A nanobody against a GCN5-related N-acetyltransferase

How does a binder grip a surface where nonpolar patches lie among charges of both signs? That was the problem on this GCN5-related N-acetyltransferase from Pseudopedobacter, where a helix rich in arginine and glutamate ran beside loops and a strand. Structures and changes in binding were all predicted by computer, and none was checked by measurement.

The target: MDIQKVNNAAHPFFDEFWQVYNDSFPQEEKRNVLQQTEIFSKPEYSLDIYLEEGALKGFLAYWSFPNFIFIEHLAITKSGQGKGLGNIILSDFINEHDLPIILEIEHPKDETCVRRLRFYERVGFKNNTYRHYQPAFIKGNAPLSLTILSYPNPISEKLYLGFCKLQQEIVMNHEN

The starting nanobody: EVQLVESGGGLVQAGGSLRLSCVASGIIFDMEYLAWYRQPPGNERDWVATIGESITYYADSVKGRFTVSRDNAKNTLYLQMNSLEPEDTATYYCWDFDNNIWGQGTLVTVSS

Backbone model:
Amino acid sequence: MDIQKVNNAAHPFFDEFWQVYNDSFPQEEKRNVLQQTEIFSKPEYSLDIYLEEGALKGFLAYWSFPNFIFIEHLAITKSGQGKGLGNIILSDFINEHDLPIILEIEHPKDETCVRRLRFYERVGFKNNTYRHYQPAFIKGNAPLSLTILSYPNPISEKLYLGFCKLQQEIVMNHEN
Amino acid sequence: EVQLVESGGGLVQAGGSLRLSCVASGIIFDMEYLAWYRQPPGNERDWVATIGESITYYADSVKGRFTVSRDNAKNTLYLQMNSLEPEDTATYYCWDFDNNIWGQGTLVTVSS
């Protein structure tokens, strides 16, 4: 598995990544292309793509802060599915970092959402009981109610509030 | 095969409490995730709560008022409903994710 960082929209695999990105997430949970281009310039943001024999198999988009890591998007392509690749990527990522890892998922309200919850719980992520709203990617849209998961333990209120502040001020702070 | 039967529904005044049960019977294996849903009259079925082995997840509309628990020895899922409001009026269903089966429902009516 070859791992490459995508630092800008001129990267040879950006268009393939962007197709997978748009296919993998609903409109309210993702950026438009102008916003995505904008965040490449933020030093906290990283986009890792996973290649096998020159073909995109998945990607991991995350934000590194002094006290925690926030995984924003993880997706596996159709050609990458059925091989446990998501578990490999996430487990390797966990092993390479010593900070708490925070992520958001849809509430486990249907079969698809429960399957996603099971995936993260089996990797070792823990639930948090905060009443959490993700700020909207598009100015003027309503915040999105989501479940907070964290690794290896539930996060303290202090860390949660710090995450919310950084999410608002850096992660969701777009000119576009 | 697994069957789910809800019970404990009824008529209750606003502000009251009610406890629902969902009993699983038949050949039972791996019930890792269980959930409660409700269907208000004339509306679509809404998610209420999901419970894994020890951790629970709640819809915002019921958080703080409803509590889900399970007794694995009795193969029973519970929903404790407190501070009931007329908007909680619905048929309540349990769902077993692992076996992909639904109960037949129990009606809860909250009068003002």
């Amino acid at each position: 598995m070859d791992i490459q960082k995508v630092n800008n929209a001129a990267h040879p695999f950006f268009d393939e990544f962007w197709q997978v990105y748009n296919d993998s997430f609903p409109q309210e949970e993702k950026r438009n292309v102008l916003q995505q281009t904008e965040i490449f310039s933020k030093p906290e943001y990283s986009l890792d793509i996973y290649l096998e024999e020159g073909a995109l198999k998945g990607f991991l988009a995350y934000w590194s802060f002094p006290n925690f890591i926030f995984i924003e998007h993880l997706a596996i392509t159709k050609s990458g599915q059925g091989k446990g690749l998501g578990n490999i990527i996430l487990s390797d990522f966990i092993n390479e970092h010593d900070l708490p890892i925070i992520l958001e998922i849809e509430h486990p309200k249907d079969e698809t959402c429960v399957r996603r919850l099971r995936f993260y719980e089996r990797v070792g992520f823990k639930n948090n009981t905060y009443r959490h709203y993700q700020p909207a990617f598009i100015k003027g849209n309503a915040p999105l109610s989501l479940t907070i998961l964290s690794y290896p333990n539930p996060i303290s209120e202090k860390l949660y509030l710090g995450f919310c502040k950084l999410q608002q001020e850096i992660v969701m702070n777009h000119e576009n | 095969e697994v069957q789910l039967v809800e019970s404990g529904g009824g008529l209750v005044q606003a502000g009251g409490s009610l406890r629902l049960s969902c009993v699983a019977s038949g050949i039972i294996f791996d019930m890792e995730y269980l959930a409660w849903y409700r269907q208000p009259p004339g509306n679509e079925r809404d998610w209420v709560a999901t419970i894994g082995e020890s951790i629970t997840y709640y819809a915002d509309s019921v958080k703080g008022r409803f509590t889900v628990s399970r007794d694995n020895a009795k193969n029973t899922l519970y929903l404790q409903m407190n501070s009931l409001e007329p908007e909680d009026t619905a048929t309540y269903y349990c769902w077993d994710f692992d076996n992909n089966i639904w109960g037949q429902g129990t009606l809860v009516t909250v009068s003002s």

Numbering runs sequentially along each chain, without an antibody scheme. Each round began from the best design so far, the parent, and every replacement was in the nanobody.

For the Glu32→Met/Tyr57→Arg/Asp98→Ala variant in round one, predicted binding fell sharply, and no reliable pose emerged. Glu32 in CDR1 had formed salt bridges with target Arg118 and Arg122, and Asp98 in CDR3 with Arg118. Tyr57 in CDR2 had rested against target Pro108, Leu117, Asn127 and Thr147 and hydrogen-bonded to Glu121. Charge pairing and packing were disturbed together, so the blame could not be divided.

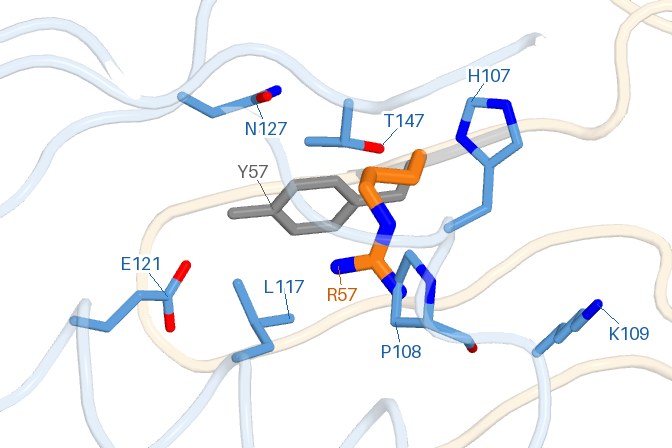
Tyr57→Arg on the parent's pose near target Pro108, Leu117 and Glu121, with the old side chain gray, the new one orange and target residues blue. Throughout, dashed lines are the polar contacts of just the one model drawn; the text goes by what most predictions agree on, which may be fewer bonds.

According to the model, Tyr33→Arg/Ile55→Leu/Tyr57→Leu greatly decreased binding, again leaving the pose uncertain. Tyr33 in CDR1 had covered Val114, Leu117, Arg118 and Glu121 on the target's helix, hydrogen-bonding to that glutamate, while Ile55 in CDR2 had touched target Asn127. An arginine at 33 may have been repelled by Arg118, though it was not tested alone.

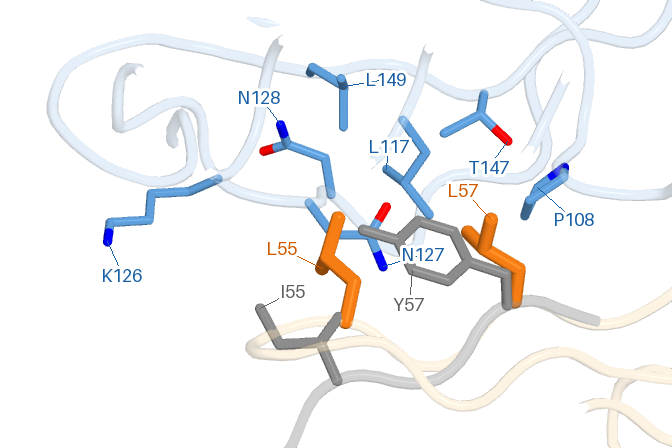
Tyr57→Leu and Ile55→Leu on the parent's pose near target Pro108, Leu117 and Asn127.

Swapped into the parent, Phe97→His severely impaired predicted binding. This CDR3 ring had lain against target Glu111, Val114, Arg115 and Arg118, and without it the model could not place the nanobody confidently. Charged side chains have hydrocarbon stems, and the smaller, more polar histidine probably covered those stems and the valine poorly.

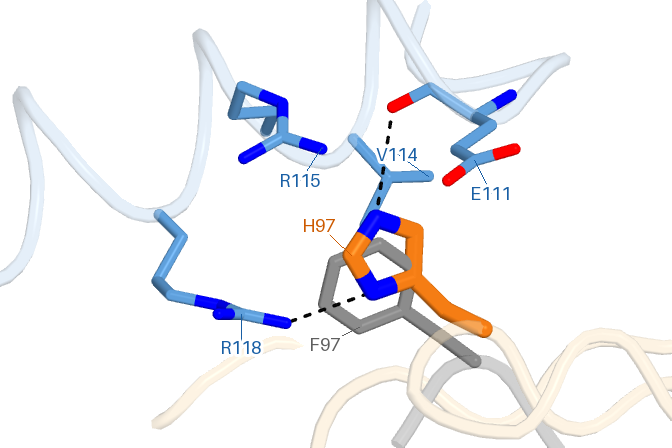
Phe97→His beside target Glu111, Val114, Arg115 and Arg118.

For the Tyr33→Asp variant, computed binding shrank drastically, with no dependable pose. Aspartate offered no ring to cover target Val114 and Leu117, and it put a negative charge where the tyrosine had hydrogen-bonded to Glu121. Either could explain the loss.

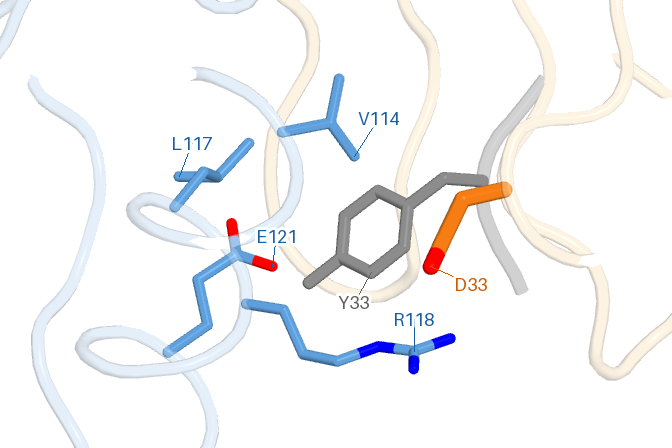
Tyr33→Asp on the parent's pose near target Val114, Leu117, Arg118 and Glu121.

In round five, Tyr33→Asn/Thr56→Ile decreased modelled binding by a wide margin and left the complex ill defined. Thr56 in CDR2 had only grazed target Asn127, so suspicion fell on position 33. If so, even a neutral hydrogen-bonding group could not make up for the ring's packing on the helix.

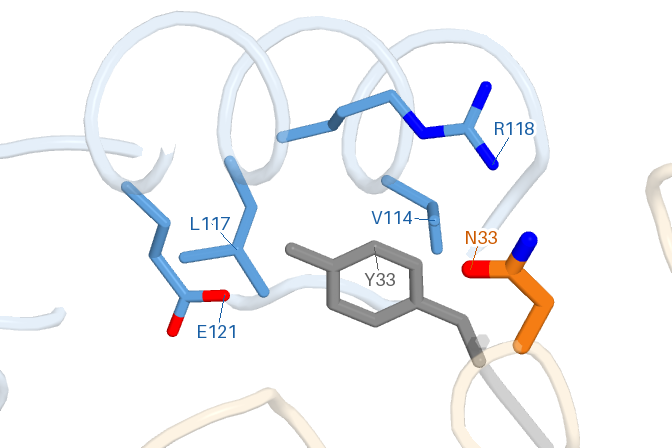
Tyr33→Asn on the parent's pose near target Val114, Leu117, Arg118 and Glu121.

Introduced alone, Tyr57→Arg badly impaired predicted binding, and no pose was convincing. Arginine might in principle have paired with target Glu121, but the tyrosine had also sat against Pro108 and Leu117, where burying a charge was likely to be costly.

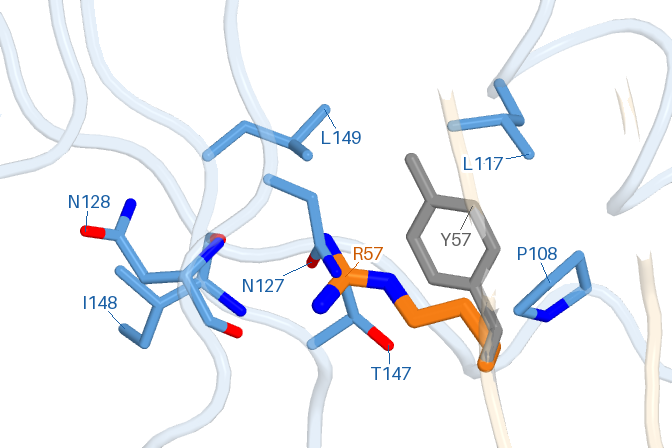
Tyr57→Arg on the parent's pose near target Pro108, Leu117, Asn127 and Thr147.

For the Tyr57→Phe variant, predicted binding grew, and it became the parent. The ring kept its packing against target Pro108, Leu117, Asn127 and Thr147, while the hydrogen bond to Glu121 went with the hydroxyl. The nanobody also lost Glu32's salt bridge to Arg122, Tyr37's packing on Lys109 and Trp47's hydrogen bond to the Pro108 backbone. These losses did not explain the gain, but the hydroxyl was evidently dispensable here.

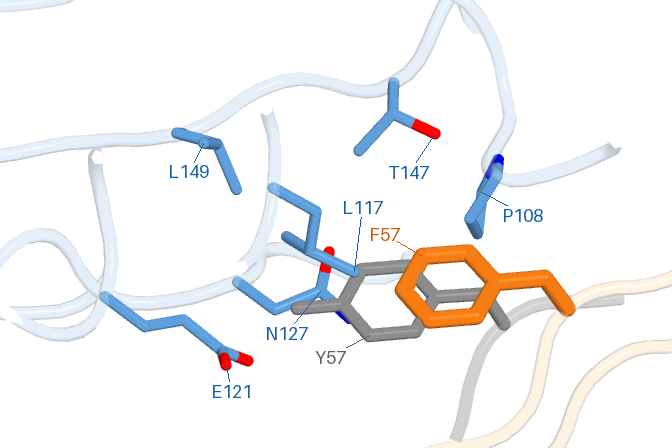
Tyr57→Phe among target Pro108, Leu117, Glu121, Asn127 and Thr147.

According to the model, Met31→Gly/Ile55→Gly/Phe57→Tyr greatly increased binding, and all three replacements were carried forward. Position 31 in CDR1 made no lasting contact before or after. Position 55 gave up its packing on target Asn127 and, as glycine, hydrogen-bonded through its backbone to Glu121. The restored Tyr57 packed against and hydrogen-bonded to the same glutamate, which also gained a backbone hydrogen bond from nanobody Glu53 and packing from Tyr33. Trp47 recovered its bond to target Pro108, while Glu32 lost both its salt bridge to Arg118 and its unfavorable closeness to Glu121. Glycine's flexibility may have let CDR2 settle around Glu121, although no variant isolated that effect.

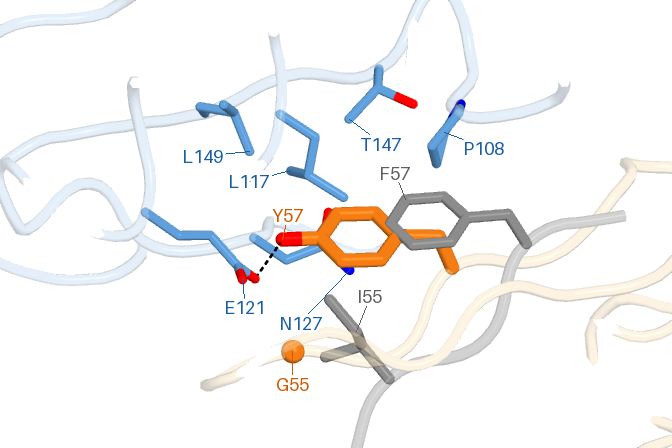
Phe57→Tyr and Ile55→Gly near target Pro108, Leu117, Glu121 and Asn127.

In this new parent, Tyr33→Thr/Gly52→Asn/Tyr57→Gly heavily impaired computed binding and gave no trustworthy pose. Both rings that had contacted target Leu117 and Glu121 vanished, and a side chain appeared at CDR2 position 52, which had only brushed Glu121. Lost packing was a plausible cause, though crowding could have contributed.

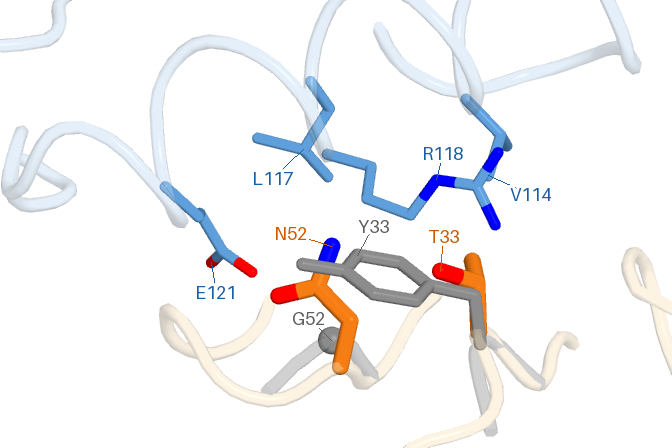
Tyr33→Thr and Gly52→Asn on the parent's pose near target Val114, Leu117, Arg118 and Glu121.

For the Tyr57→Lys variant in round ten, predicted binding dropped steeply, and the nanobody had no settled position. As with arginine, the chance of pairing with target Glu121 apparently did not repay putting a charge beside Pro108 and Leu117.

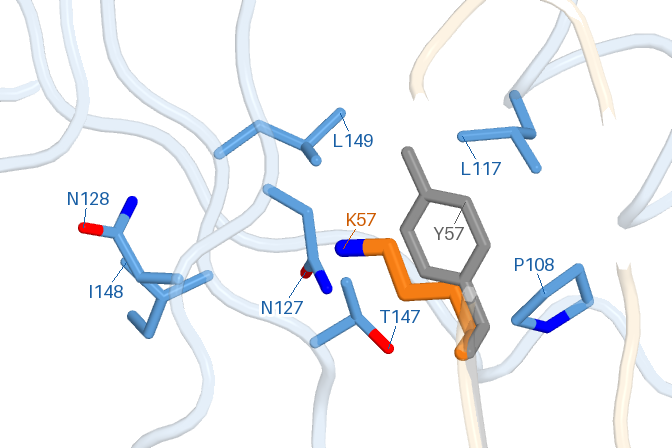
Tyr57→Lys on the parent's pose near target Pro108, Leu117, Asn127 and Thr147.

The model indicated that Gly31→Met/Ser54→Arg/Asn100→Asp decreased binding. Ser54 in CDR2 had hydrogen-bonded to target Glu121. Arginine still engaged that residue, through packing and backbone hydrogen bonds, but came close to target Lys126. Position 100 in CDR3, previously without a steady contact, now put an acid near target Glu111, while position 31 stayed off the interface. Repulsion between like charges at either spot may have been responsible.

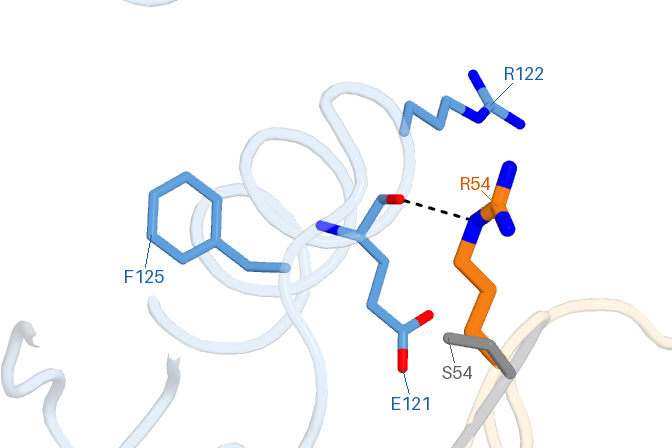
Ser54→Arg beside target Glu121, Arg122 and Phe125.

Swapped into the parent, Phe29→Ile/Ser54→Thr boosted predicted binding, and both replacements were kept. Threonine preserved the serine's hydrogen bond to target Glu121, and neither residue at CDR1 position 29 touched the target consistently. The contacts offered no explanation, though either branched side chain might have steadied its loop.

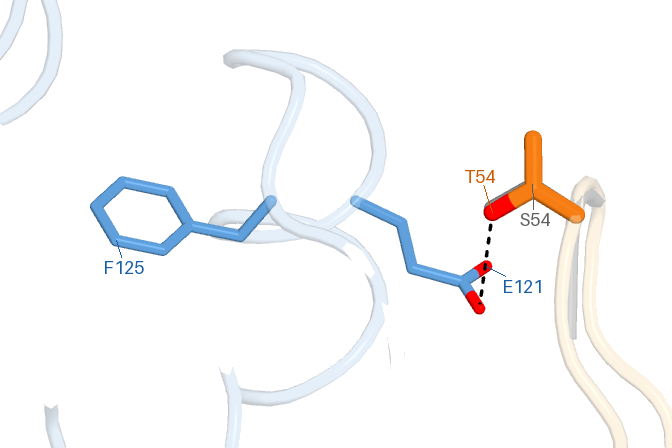
Ser54→Thr beside target Glu121 and Phe125.

For the Thr50→Trp/Gly55→Lys/Phe97→His variant, computed binding shrank markedly, without a credible pose. Thr50 in CDR2 had fitted against target Pro108 and hydrogen-bonded to its backbone, a role ill suited to bulky tryptophan. Lysine may have disturbed the Gly55 backbone bond to Glu121. But His97 had already been damaging alone, so little could be concluded about the other two.

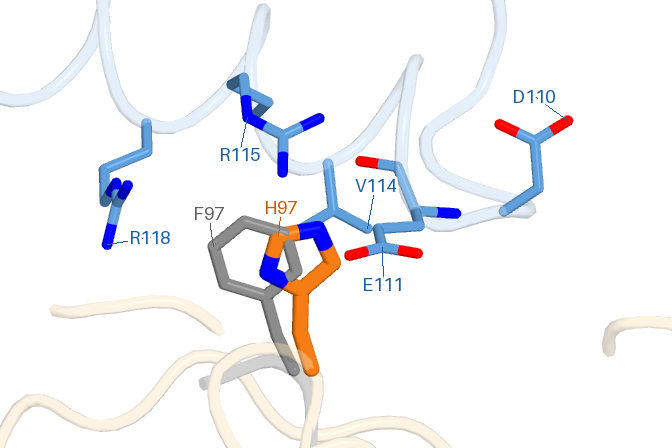
Phe97→His on the parent's pose near target Glu111, Val114, Arg115 and Arg118.

According to the model, Tyr33→Lys/Asp98→Met strongly decreased binding and left the pose unresolved. Methionine could not keep the aspartate's salt bridge to target Arg118, and lysine brought a positive charge where the ring had lain against that same arginine. Both changes plausibly worked against this part of the helix.

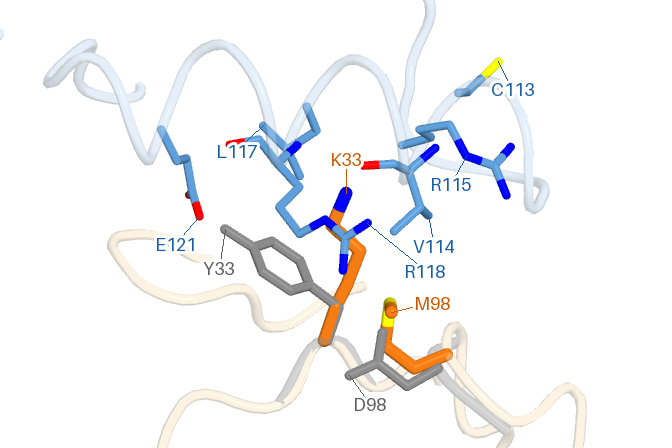
Tyr33→Lys and Asp98→Met on the parent's pose near target Val114, Arg118 and Glu121.

Placed in the parent, Tyr33→Asp/Thr50→Ser/Gly55→Ser severely impaired predicted binding, and no firm pose was found. Serine lacked Thr50's methyl group beside target Pro108, and at 55 it could have restricted the backbone that bonded to Glu121. Yet Asp33 alone had caused a large loss earlier and may have sufficed here.

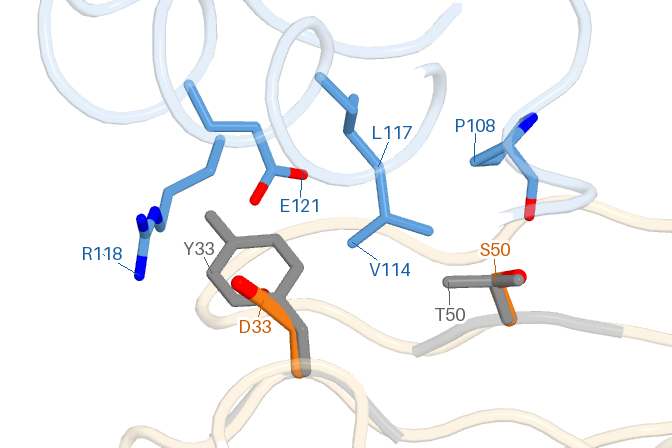
Tyr33→Asp and Thr50→Ser on the parent's pose near target Pro108, Val114, Leu117 and Glu121.

For the Tyr57→Val variant, predicted binding persisted at about the same level, and the parent was retained. Of the tyrosine's target partners, valine reached only Pro108. Nanobody Gly55 lost its bond to Glu121 and Glu53 its packing on Arg122, but Glu53 and Thr54 now pressed against Glu121, and Thr54 also against Lys126. CDR2 seemed to compensate, suggesting that position 57 could do without a ring more easily than it could accept a positive charge.

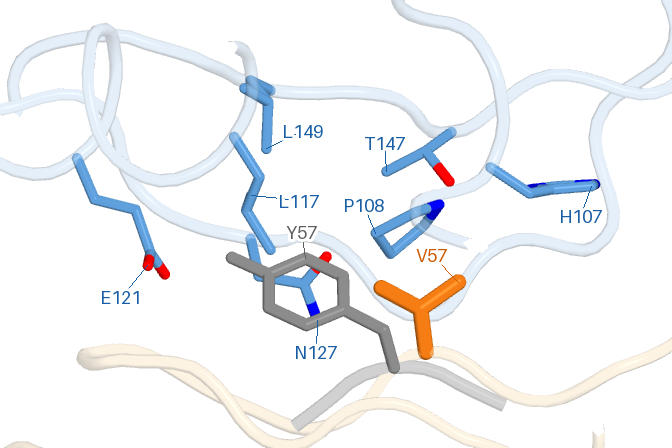
Tyr57→Val near target Pro108, Leu117, Glu121 and Thr147.

In the model, Thr54→His/Phe97→Glu greatly decreased binding, with no reliable pose. Position 54 lost the hydroxyl that had bonded to target Glu121. Glutamate at 97 might have attracted Arg115 or Arg118, but it removed the ring from Val114 and put an acid near Glu111, which probably cost more.

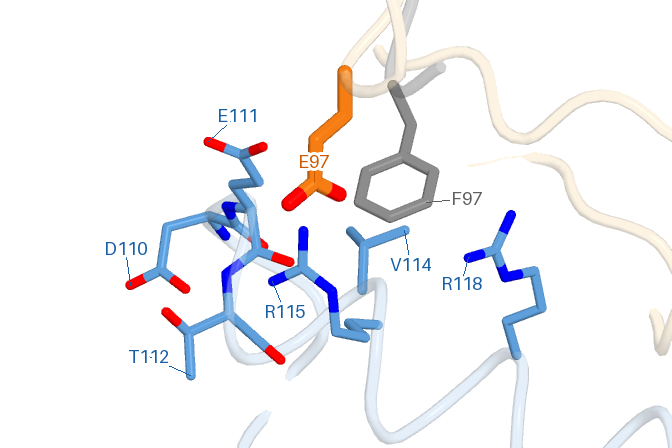
Phe97→Glu on the parent's pose near target Glu111, Val114, Arg115 and Arg118.

The best design overall came from round twelve. It differed from the start by Phe29→Ile/Met31→Gly/Ser54→Thr/Ile55→Gly and was predicted to bind far better, with a confidently modelled interface.

Its sequence: EVQLVESGGGLVQAGGSLRLSCVASGIIIDGEYLAWYRQPPGNERDWVATIGETGTYYADSVKGRFTVSRDNAKNTLYLQMNSLEPEDTATYYCWDFDNNIWGQGTLVTVSS

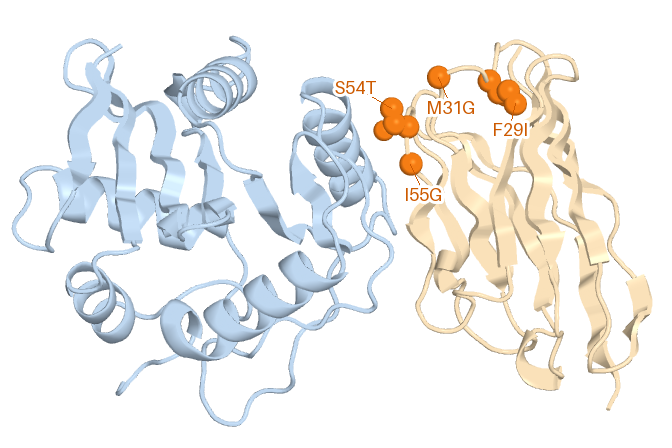
The whole final complex, with the target pale blue, the nanobody pale orange and side chains that differ from the start as orange spheres.

So what did the predictions favor? On the target's helix, they favored aromatic cover from nanobody Tyr33 and Phe97, with Trp95 alongside, and acids facing the arginines: Asp98 at Arg118 and Glu53 at Arg122. Around target Glu121, they favored neutral hydrogen-bond donors, namely the side chains of Tyr33, Thr54 and Tyr57 and the backbone of Glu53 and Gly55. Position 57 suited an uncharged residue able to pack on target Pro108, whether tyrosine, phenylalanine or valine.

The nanobody's framework also contributed, though it was never varied. Tyr37 and Trp47 joined Thr50 in holding the target loop from His107 to Lys109, while Asp60 and Lys63 engaged target Arg131. The predictions argued against giving up the rings at 33 and 97 for polar side chains, against a positive charge at 57 and, more tentatively, against like charges beside target Glu111 and Lys126.